# Interface mutations in a minibinder against pseudoazurin

The starting design was a helical minibinder of 64 residues, modelled with its third helix lying against the target, pseudoazurin from Rhodobacterales. All structures and outcomes described here were computed, not measured in experiments.

Target sequence: MKHLSKRGFLATGMAGLAALFASGPARASGDEHVVEMLNKSPDGNERQVFHPPVLKVAPGDTVRFAATDRGHNSASNSDMMPEGAEEWTGKINEEVEITFDVPGVYGYHCVPHRSAGMVGLILVGDVTEDQLAAAEGARQRGKARQRYEAYFEEARALS

Starting binder sequence: DLAKKLFEKFKKKFPDLTPEDYEMFKLFFKETDDLSDNWEEYEENAEDLYDDLTEYFEKIKKQQ

Here is the predicted structure of the unmutated complex.
């Protein structure tokens, strides 16, 4: 009763925090972004992509992984996250929404298509070269290696 | 079905696959559309795919 009801009400009280959103909580302090999960890149040249594959956001912003095409999910790369960040794993076809509070470099992937190169980067806040290099040092699967090479180049240009 | 065809090809490449591994493949690929265009990548990276599938189901189970 007490803990489950209060924790459940605290989750509903997060809805109460949402009722405070007019006073400047996450909605007022953060933007919403969309990353599409696609069978083919918009220019048609790549298969199994997140779009955009590199995204810079501010701390407090939310990213929605849109199930534009079926057969995809979004899951965080455990070895490419800042300390203290919460991991996520969406179900196939699930549109997860992630609010990014911990600054740093985040890698993520589509589980069925990771070795096909379906991976991405989210930069939260002003990331450093040390953070980029640490994330870039993680082992990659199959075609993800070449895609991350391009994505880290793009990430450095945004930093 | 694609899950069965993929598992049978993996079994030829990785003879230590078990019936429990097949059930995992069935559950995973039943939920995803047409993975046939990734056939070569699955064959070349089968151990990583197996590890990623195992981790996925463990994490999804914990979410329940």
């Amino acid at each position: 009763m007490k803990h489950l009801s209060k924790r459940g009400f605290l989750a509903t009280g997060m809805a109460g925090l949402a009722a405070l959103f007019a006073s400047g909580p996450a909605r007022a302090s953060g933007d919403e972004h969309v990353v599409e999960m696609l069978n083919k890149s918009p220019d048609g040249n790549e298969r199994q992509v997140f779009h955009p594959p590199v995204l810079k956001v501010a701390p407090g912003d939310t990213v929605r992984f849109a199930a534009t095409d079926r057969g995809h999910n979004s899951a965080s790369n455990s070895d490419m996250m800042p300390e203290g960040a919460e991991e996520w794993t969406g179900k196939i076809n699930e549109e997860v929404e992630i609010t990014f509070d911990v600054p740093g470099v985040y890698g993520y992937h589509c589980v069925p298509h990771r070795s096909a190169g379906m991976v991405g980067l989210i930069l939260v806040g002003d990331v450093t070269e040390d953070q980029l290099a640490a994330a870039e040092g993680a082992r990659q699967r199959g075609k993800a290696r070449q895609r991350y090479e391009a994505y880290f180049e793009e990430a450095r240009a945004l930093s | 079905d694609l899950a069965k065809k993929l598992f049978e090809k993996f079994k030829k490449k990785f003879p230590d696959l078990t019936p429990e591994d097949y059930e995992m493949f069935k559950l995973f690929f039943k939920e995803t559309d047409d993975l046939s265009d990734n056939w070569e990548e699955y064959e070349e990276n089968a151990e990583d795919l197996y590890d990623d599938l195992t981790e996925y189901f463990e994490k999804i189970k914990k979410q329940q």

On binder helix 3, Asp48 and Asp52 faced the target's Arg114, Arg139 and Arg141. Binder Tyr56 rested on target Thr89, Lys91 and Val111 and hydrogen-bonded to the backbone of Ile92. From helix 2, Phe28 covered target Val111 and Pro112, while Asp37 in the following loop paired with target Arg47.

## The Asp37 loop and the helix 3 face

In round 1, following Lys30 to Glu and Asp37 to Glu, the binder was predicted to bind about as strongly as before. Position 30 had no stable contact with either side chain. The longer Glu37 lost the salt bridge to target Arg47, which suggested that this pair contributed little.

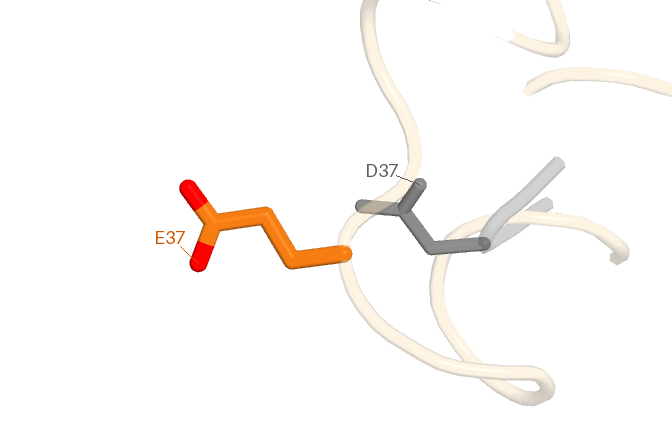
Asp37 to Glu, with the old binder overlaid on the new pose; old side chains are gray, new ones orange and target residues blue, though none is near enough to appear here. Throughout, dashed lines are the polar contacts of just the one model drawn; the text counts only contacts that most of the models share.

In round 2, Asp52 to Asn and Tyr56 to Arg made predicted binding much weaker. The variant could not be placed reliably on the target. Neutralizing Asp52 probably cost its salt bridges to target Arg114 and Arg141, and Arg56 would have replaced a well-seated ring with a positive charge near target Lys91.

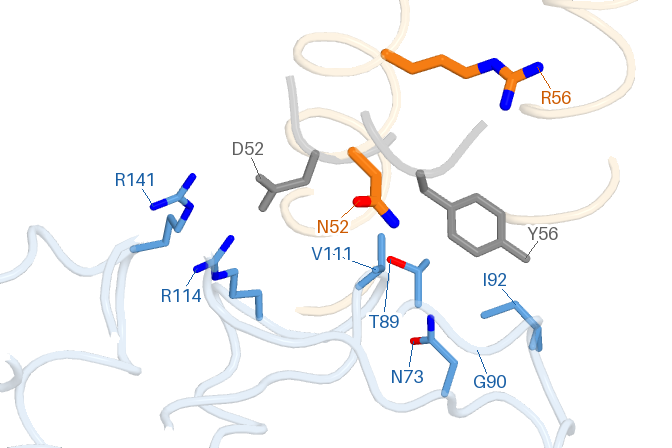
Tyr56 to Arg and Asp52 to Asn, overlaid on the earlier pose near target Thr89, Ile92, Val111, Arg114 and Arg141.

Round 3 changed Glu41, Asn45 and Ile60 each to Ser, and the predicted effect was unfavorable. Ser45 lost the contacts with target Ser115 and the Gly142 backbone, Ser60 no longer leaned on target Lys91, and position 41 stayed marginal. Serine was probably too short at 45 and 60, and new helix 2 contacts in the shifted pose did not compensate.

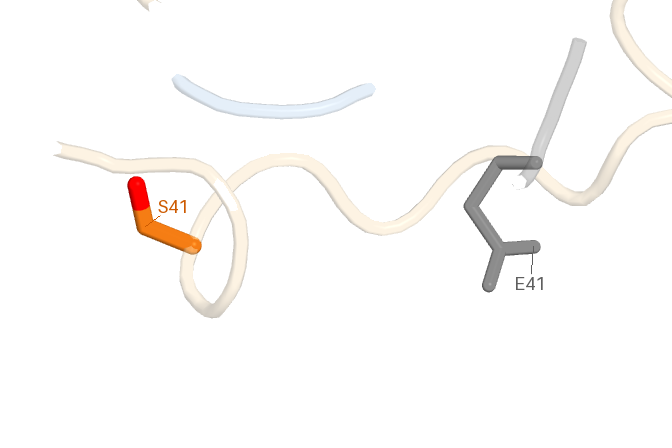
Glu41 to Ser, with the old binder overlaid on the new pose and no target residue in range.

The computed call for round 4, Lys5 to Glu and Lys30 to Glu, was essentially no change. Neither the helix 1 site nor the helix 2 site engaged the target before or after, which probably explained why both charge reversals were tolerated.

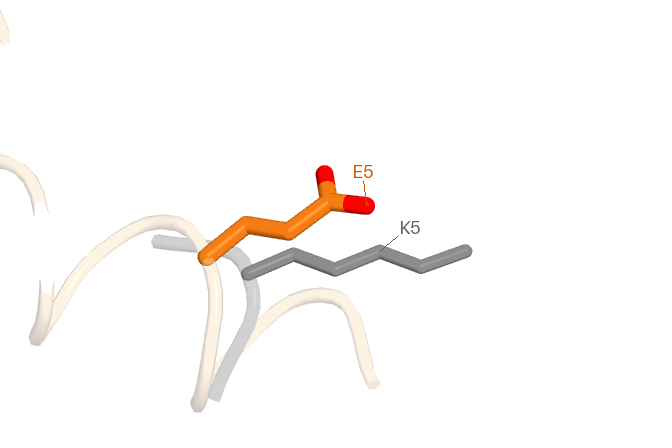
Lys5 to Glu, with no target residue close enough to draw.

In round 5, following Glu31 to Tyr, Leu35 to Tyr and Tyr56 to Leu, the binder was predicted to bind far more weakly. No dependable pose emerged. Positions 31 and 35 had only grazed the target, and two added rings may have crowded helix 2, while leucine lacked the ring and hydroxyl of Tyr56. The three effects could not be separated.

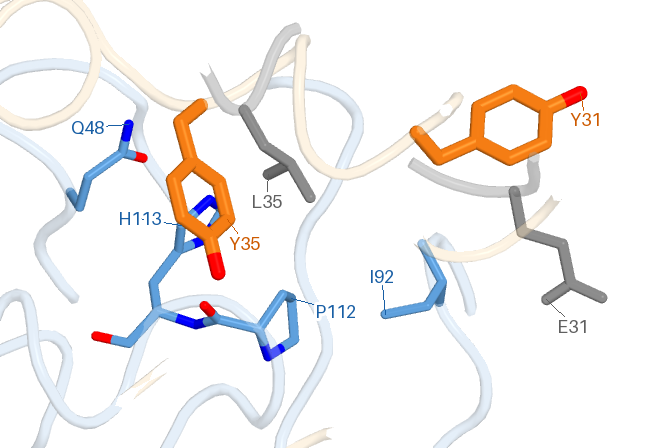
Glu31 to Tyr and Leu35 to Tyr, overlaid on the earlier pose near target Gln48, Ile92, Pro112 and His113.

In round 6, Glu41 to Asp and Gln64 to Ser made no appreciable difference to predicted binding. Asp41 turned a glancing contact with target Lys143 into a salt bridge, and Ser64 gave up a faint contact with target Lys91. An ion pair at the rim may have gained little over contact with water.

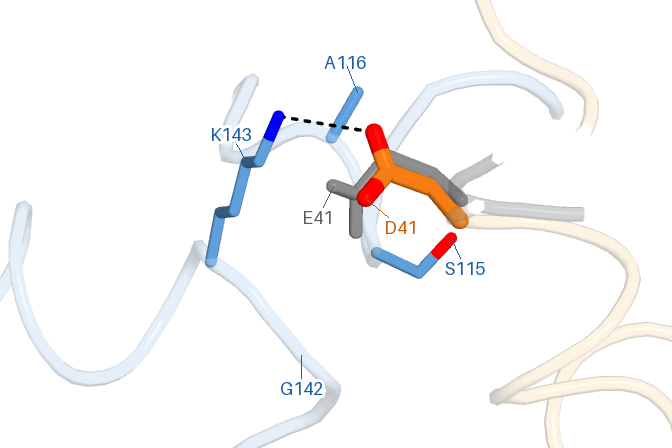
Asp replacing Glu41, with target Ser115, Ala116, Gly142 and Lys143.

Round 7 combined Thr32 to Gln, Tyr56 to Ile and Gln63 to Asn, with an unfavorable predicted effect. Of the tyrosine's partners, Ile56 kept only target Val111, and the hydrogen bonds from positions 56 and 63 to the target backbone disappeared. Gln32 made no lasting contact. The binder shifted and lost salt bridges to target Arg114 and Glu87, suggesting that hydrophobicity alone at 56 might not hold helix 3 in place.

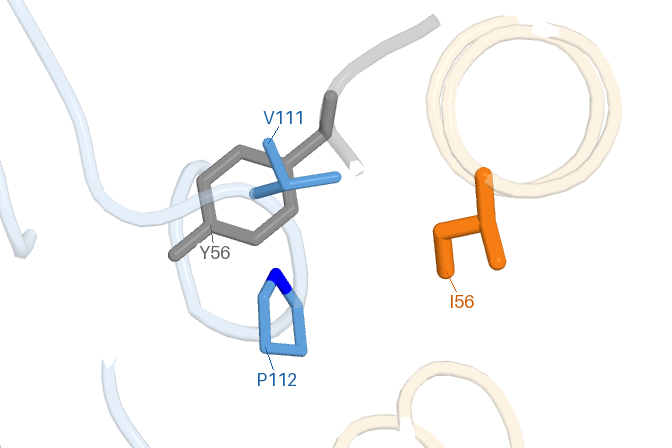
Tyr56 to Ile beside target Val111 and Pro112, with the old binder overlaid on the new pose.

The computed call for round 8, Phe28 to Met, Lys59 to Gly and Gln63 to His, was a loss. Met28 kept target Pro112 but not Val111. Gly59 gave up the salt bridge to target Glu87, and both 59 and 63 let go of target Thr89. Glycine may also have loosened the helix end.

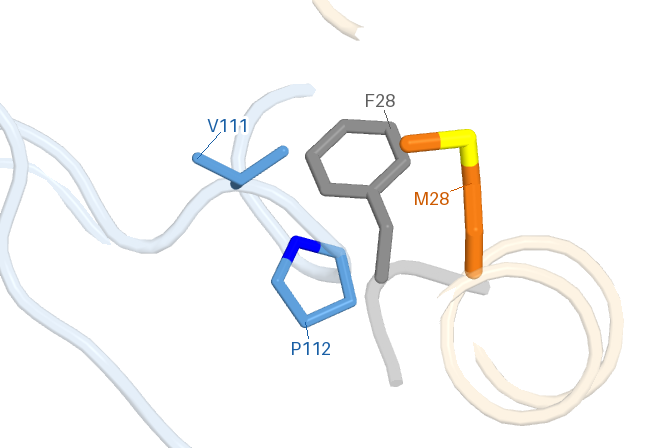
Phe28 to Met beside target Val111 and Pro112, with the old binder overlaid on the new pose.

In round 9, following Glu41 to Asp, Tyr56 to Gln and Ile60 to Gln, the binder was predicted to bind more weakly. In a shifted pose, Gln56 hydrogen-bonded to target Thr89 but lost the ring's packing, Gln60 left target Lys91, and Asp41 found no partner. The amides appeared to be poor substitutes for nonpolar surface. The starting design remained the running best.

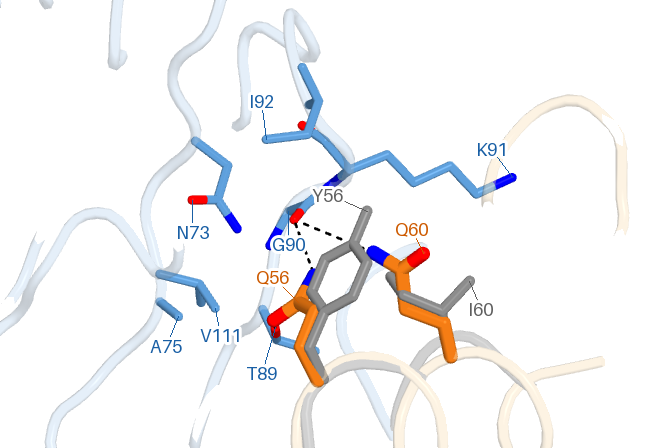
Tyr56 to Gln and Ile60 to Gln, with target residues including Thr89, Lys91, Ile92 and Val111.

## Helices 2 and 3 around target Lys91 and Pro112

In round 10, Thr32 to Val, Leu35 to Tyr and Ile60 to Met made predicted binding stronger. Tyr35 lay against target Arg47, where leucine had only brushed His113, and Met60 reached target Thr89 as well as Lys91. Val32 had no stable contact. The pose shifted, bringing binder Leu27 onto target Pro112 and binder Glu31 into a salt bridge with target Arg47. The longer reach at 35 and 60 plausibly helped, although no mutation was isolated. All three were carried forward.

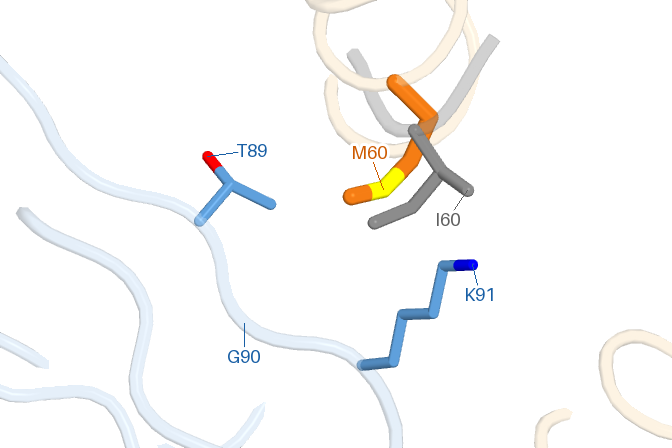
Ile60 to Met, with target Thr89, Gly90 and Lys91.

Round 11 introduced Glu31 to Arg, Leu53 to Lys and Glu55 to Lys, and the predicted effect was strongly unfavorable. No reliable pose was found. Glu31 had paired with target Arg47 and hydrogen-bonded to Gln48, so arginine there was probably repelled. Lys53 would have put a charge near the target's nonpolar Val111, and Lys55 replaced a hydrogen-bond partner of target Ser78.

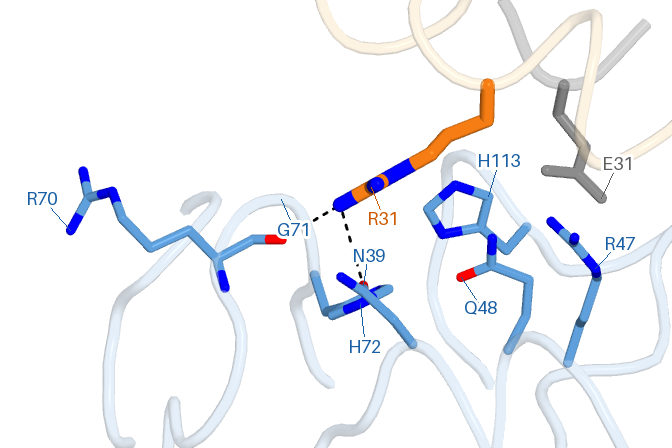
Glu31 to Arg, with target residues including Arg47, Gln48, Arg70 and His113.

The computed call for round 12, Leu27 to Ala and Tyr56 to His, was a large loss. Ala27 kept target Gly71 and Pro112 but fell short of Ile92, and His56 touched target Val111 instead of Thr89. Binder Phe28 also came off target Pro112. Shrinking side chains on both helices seemed to loosen the central packing.

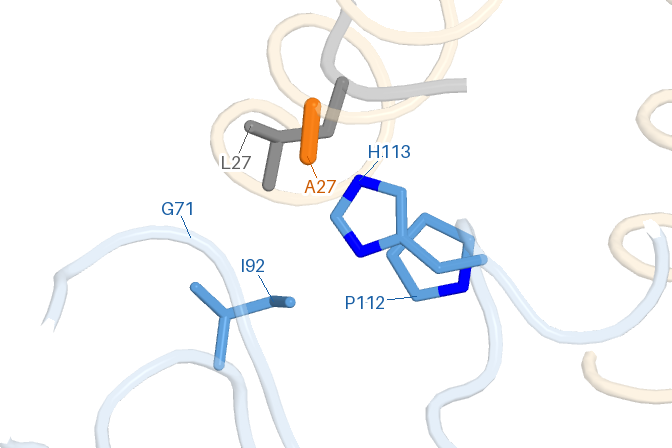
Leu27 to Ala, with target Gly71, Ile92, Pro112 and His113.

In round 13, following Trp39 to Glu and Glu55 to Leu, the binder was predicted to bind more strongly. Neither new residue held a target contact. Glu55 had hydrogen-bonded to target Ser78 but also sat near target Glu87, so relief of repulsion may have contributed. The binder resettled, with Phe28 on target Gly71 and His113 and Glu31 hydrogen-bonded to that histidine. Both mutations joined the running best.

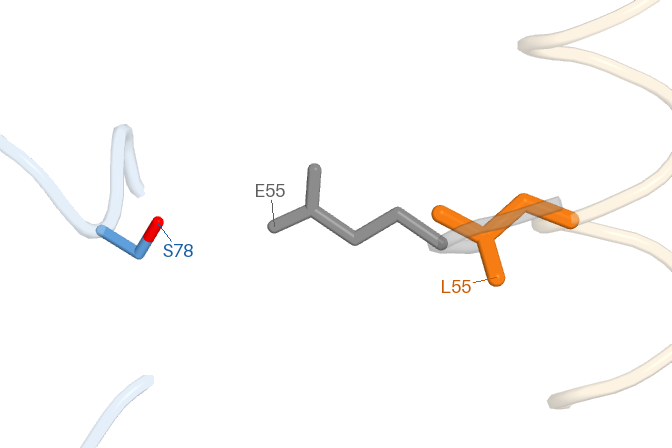
Glu55 to Leu, with target Ser78.

## The target surface from His113 to Lys143

In round 14, Glu31 to Val, Tyr35 to Leu and Glu44 to Tyr made predicted binding much weaker. Val31 lost the hydrogen bond to target His113, and Leu35 only skimmed target Ser115, where tyrosine had covered both Ser115 and Ala116. Tyr44 gained a contact with that serine, but the pose moved and binder Asp37 lost its salt bridge to target Lys143. Smaller aliphatic residues apparently fitted this polar edge poorly.

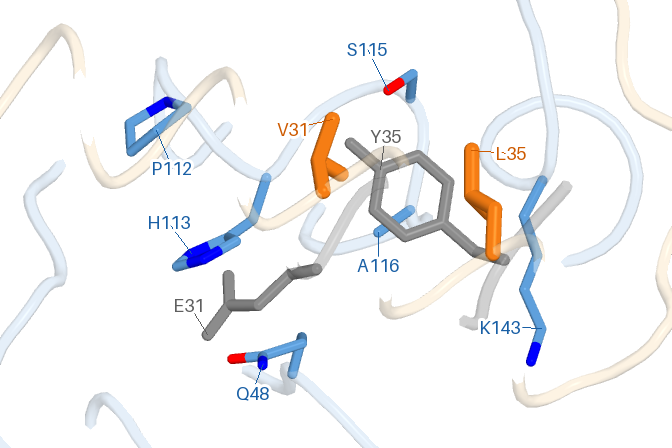
Tyr35 to Leu and Glu31 to Val, with target residues including His113, Ser115, Ala116 and Lys143.

Round 15 combined Tyr35 to Ile, Asp48 to Met and Leu53 to Glu, with a strongly unfavorable predicted effect. Ile35 retained only target Ala116. Met48 spread over target Arg114, Ser115 and Arg141 but could not keep the salt bridge to Arg141. Glu53 lost the leucine's close fit on target Pro112, a nonpolar surface that probably offered a carboxylate nothing in return for shedding water.

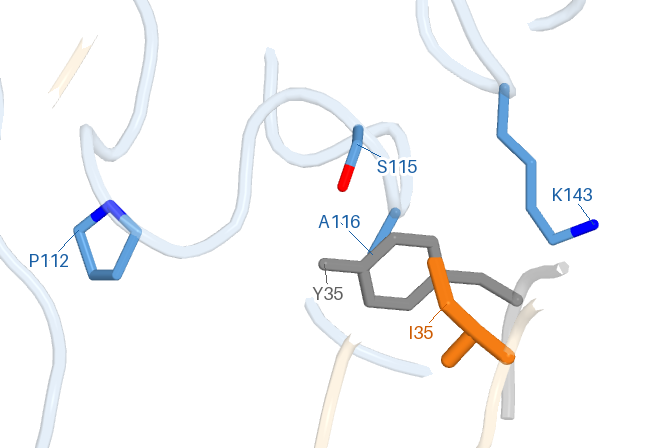
Tyr35 to Ile, with target Pro112, Ser115, Ala116 and Lys143.

The computed call for round 16, Asp37 to Glu and Ala46 to Leu, was essentially no change, and neither was kept. Glu37 lost the salt bridge to target Lys143, while binder Tyr35 gained contact with that lysine. Position 46 stayed off the interface. As in round 1, the loop's ion pair appeared dispensable.

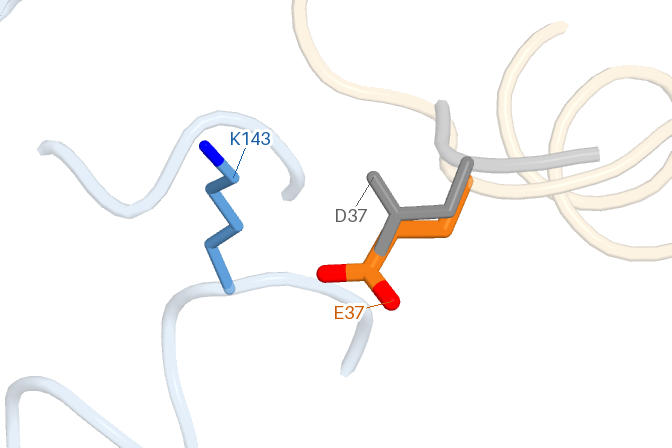
Asp37 to Glu, with target Lys143.

In round 17, following Glu31 to Leu and Leu49 to Tyr, the binder was predicted to bind far more weakly. Leu31 settled on target Gly71, Ile92 and Pro112, with a backbone hydrogen bond to His113, while binder Phe28 lost Gly71 and His113. Tyr49 gave up the leucine's contact with target Pro112. Either mutation may have pushed the binder into a poorer position despite the new nonpolar contacts.

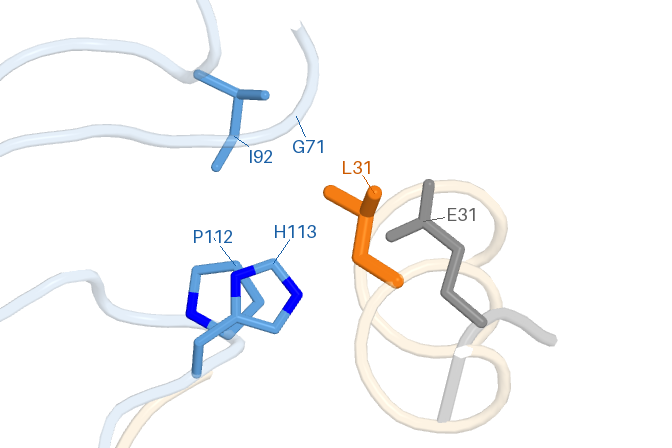
Glu31 to Leu among target Gly71, Ile92, Pro112 and His113, with the old binder overlaid on the new pose.

## Binder positions outside the contact face

In round 18, the binder mutations Lys11 to Val, Tyr22 to Lys and Glu47 to Arg made predicted binding stronger, and all were kept. None of these positions held a target contact before or after, so the contacts did not explain the gain.

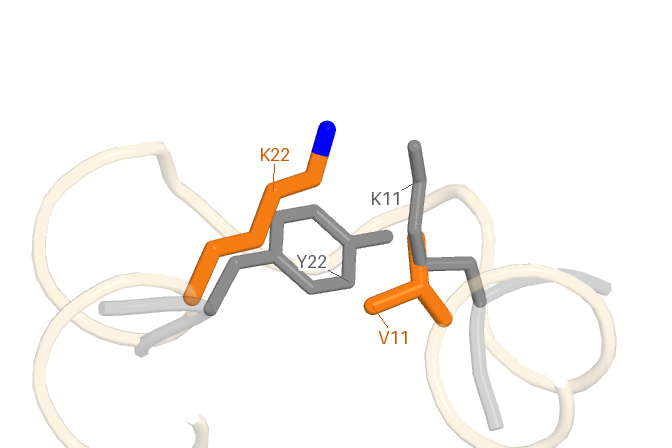
Lys11 to Val and Tyr22 to Lys, with no target residue close enough to draw.

## The interface as a whole

The best design overall combined the mutations of rounds 10, 13 and 18. It was predicted to bind far more strongly than the starting design, and its interface was modelled with confidence.

Final binder sequence: DLAKKLFEKFVKKFPDLTPEDKEMFKLFFKEVDDYSDNEEEYEENARDLYDDLTLYFEKMKKQQ

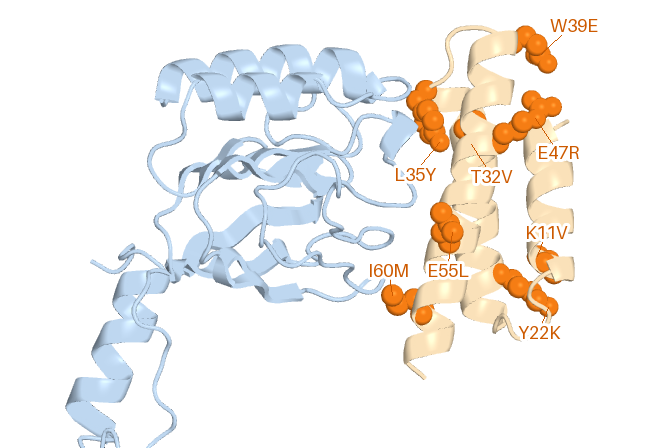
The whole final complex, with the target pale blue, the binder pale orange and side chains that differ from the start as orange spheres.

Because mutations always came in groups, preferences at single positions remained inferences. The predictions favored a nonpolar center, with binder Phe28, Leu49 and Leu53 gathered on target Pro112. Beside it they favored Tyr56, spanning target Thr89, Lys91, Ile92 and Val111 and bonding to the Ile92 backbone, and a long nonpolar residue such as Met60 against target Lys91. Around this center they favored a hydrogen-bonding Glu31 at target His113, an aromatic Tyr35 over target Ser115 and Ala116, and acidic Asp48 and Asp52 facing target Arg141.

The predictions disfavored every variant that replaced Tyr56 or Glu31, put a charge at 53, removed the acid at 48 or 52, or made 60 polar. They also hinted that an acid near target Glu87 was best avoided. Peripheral salt bridges from binder positions 37 and 41 appeared to matter little.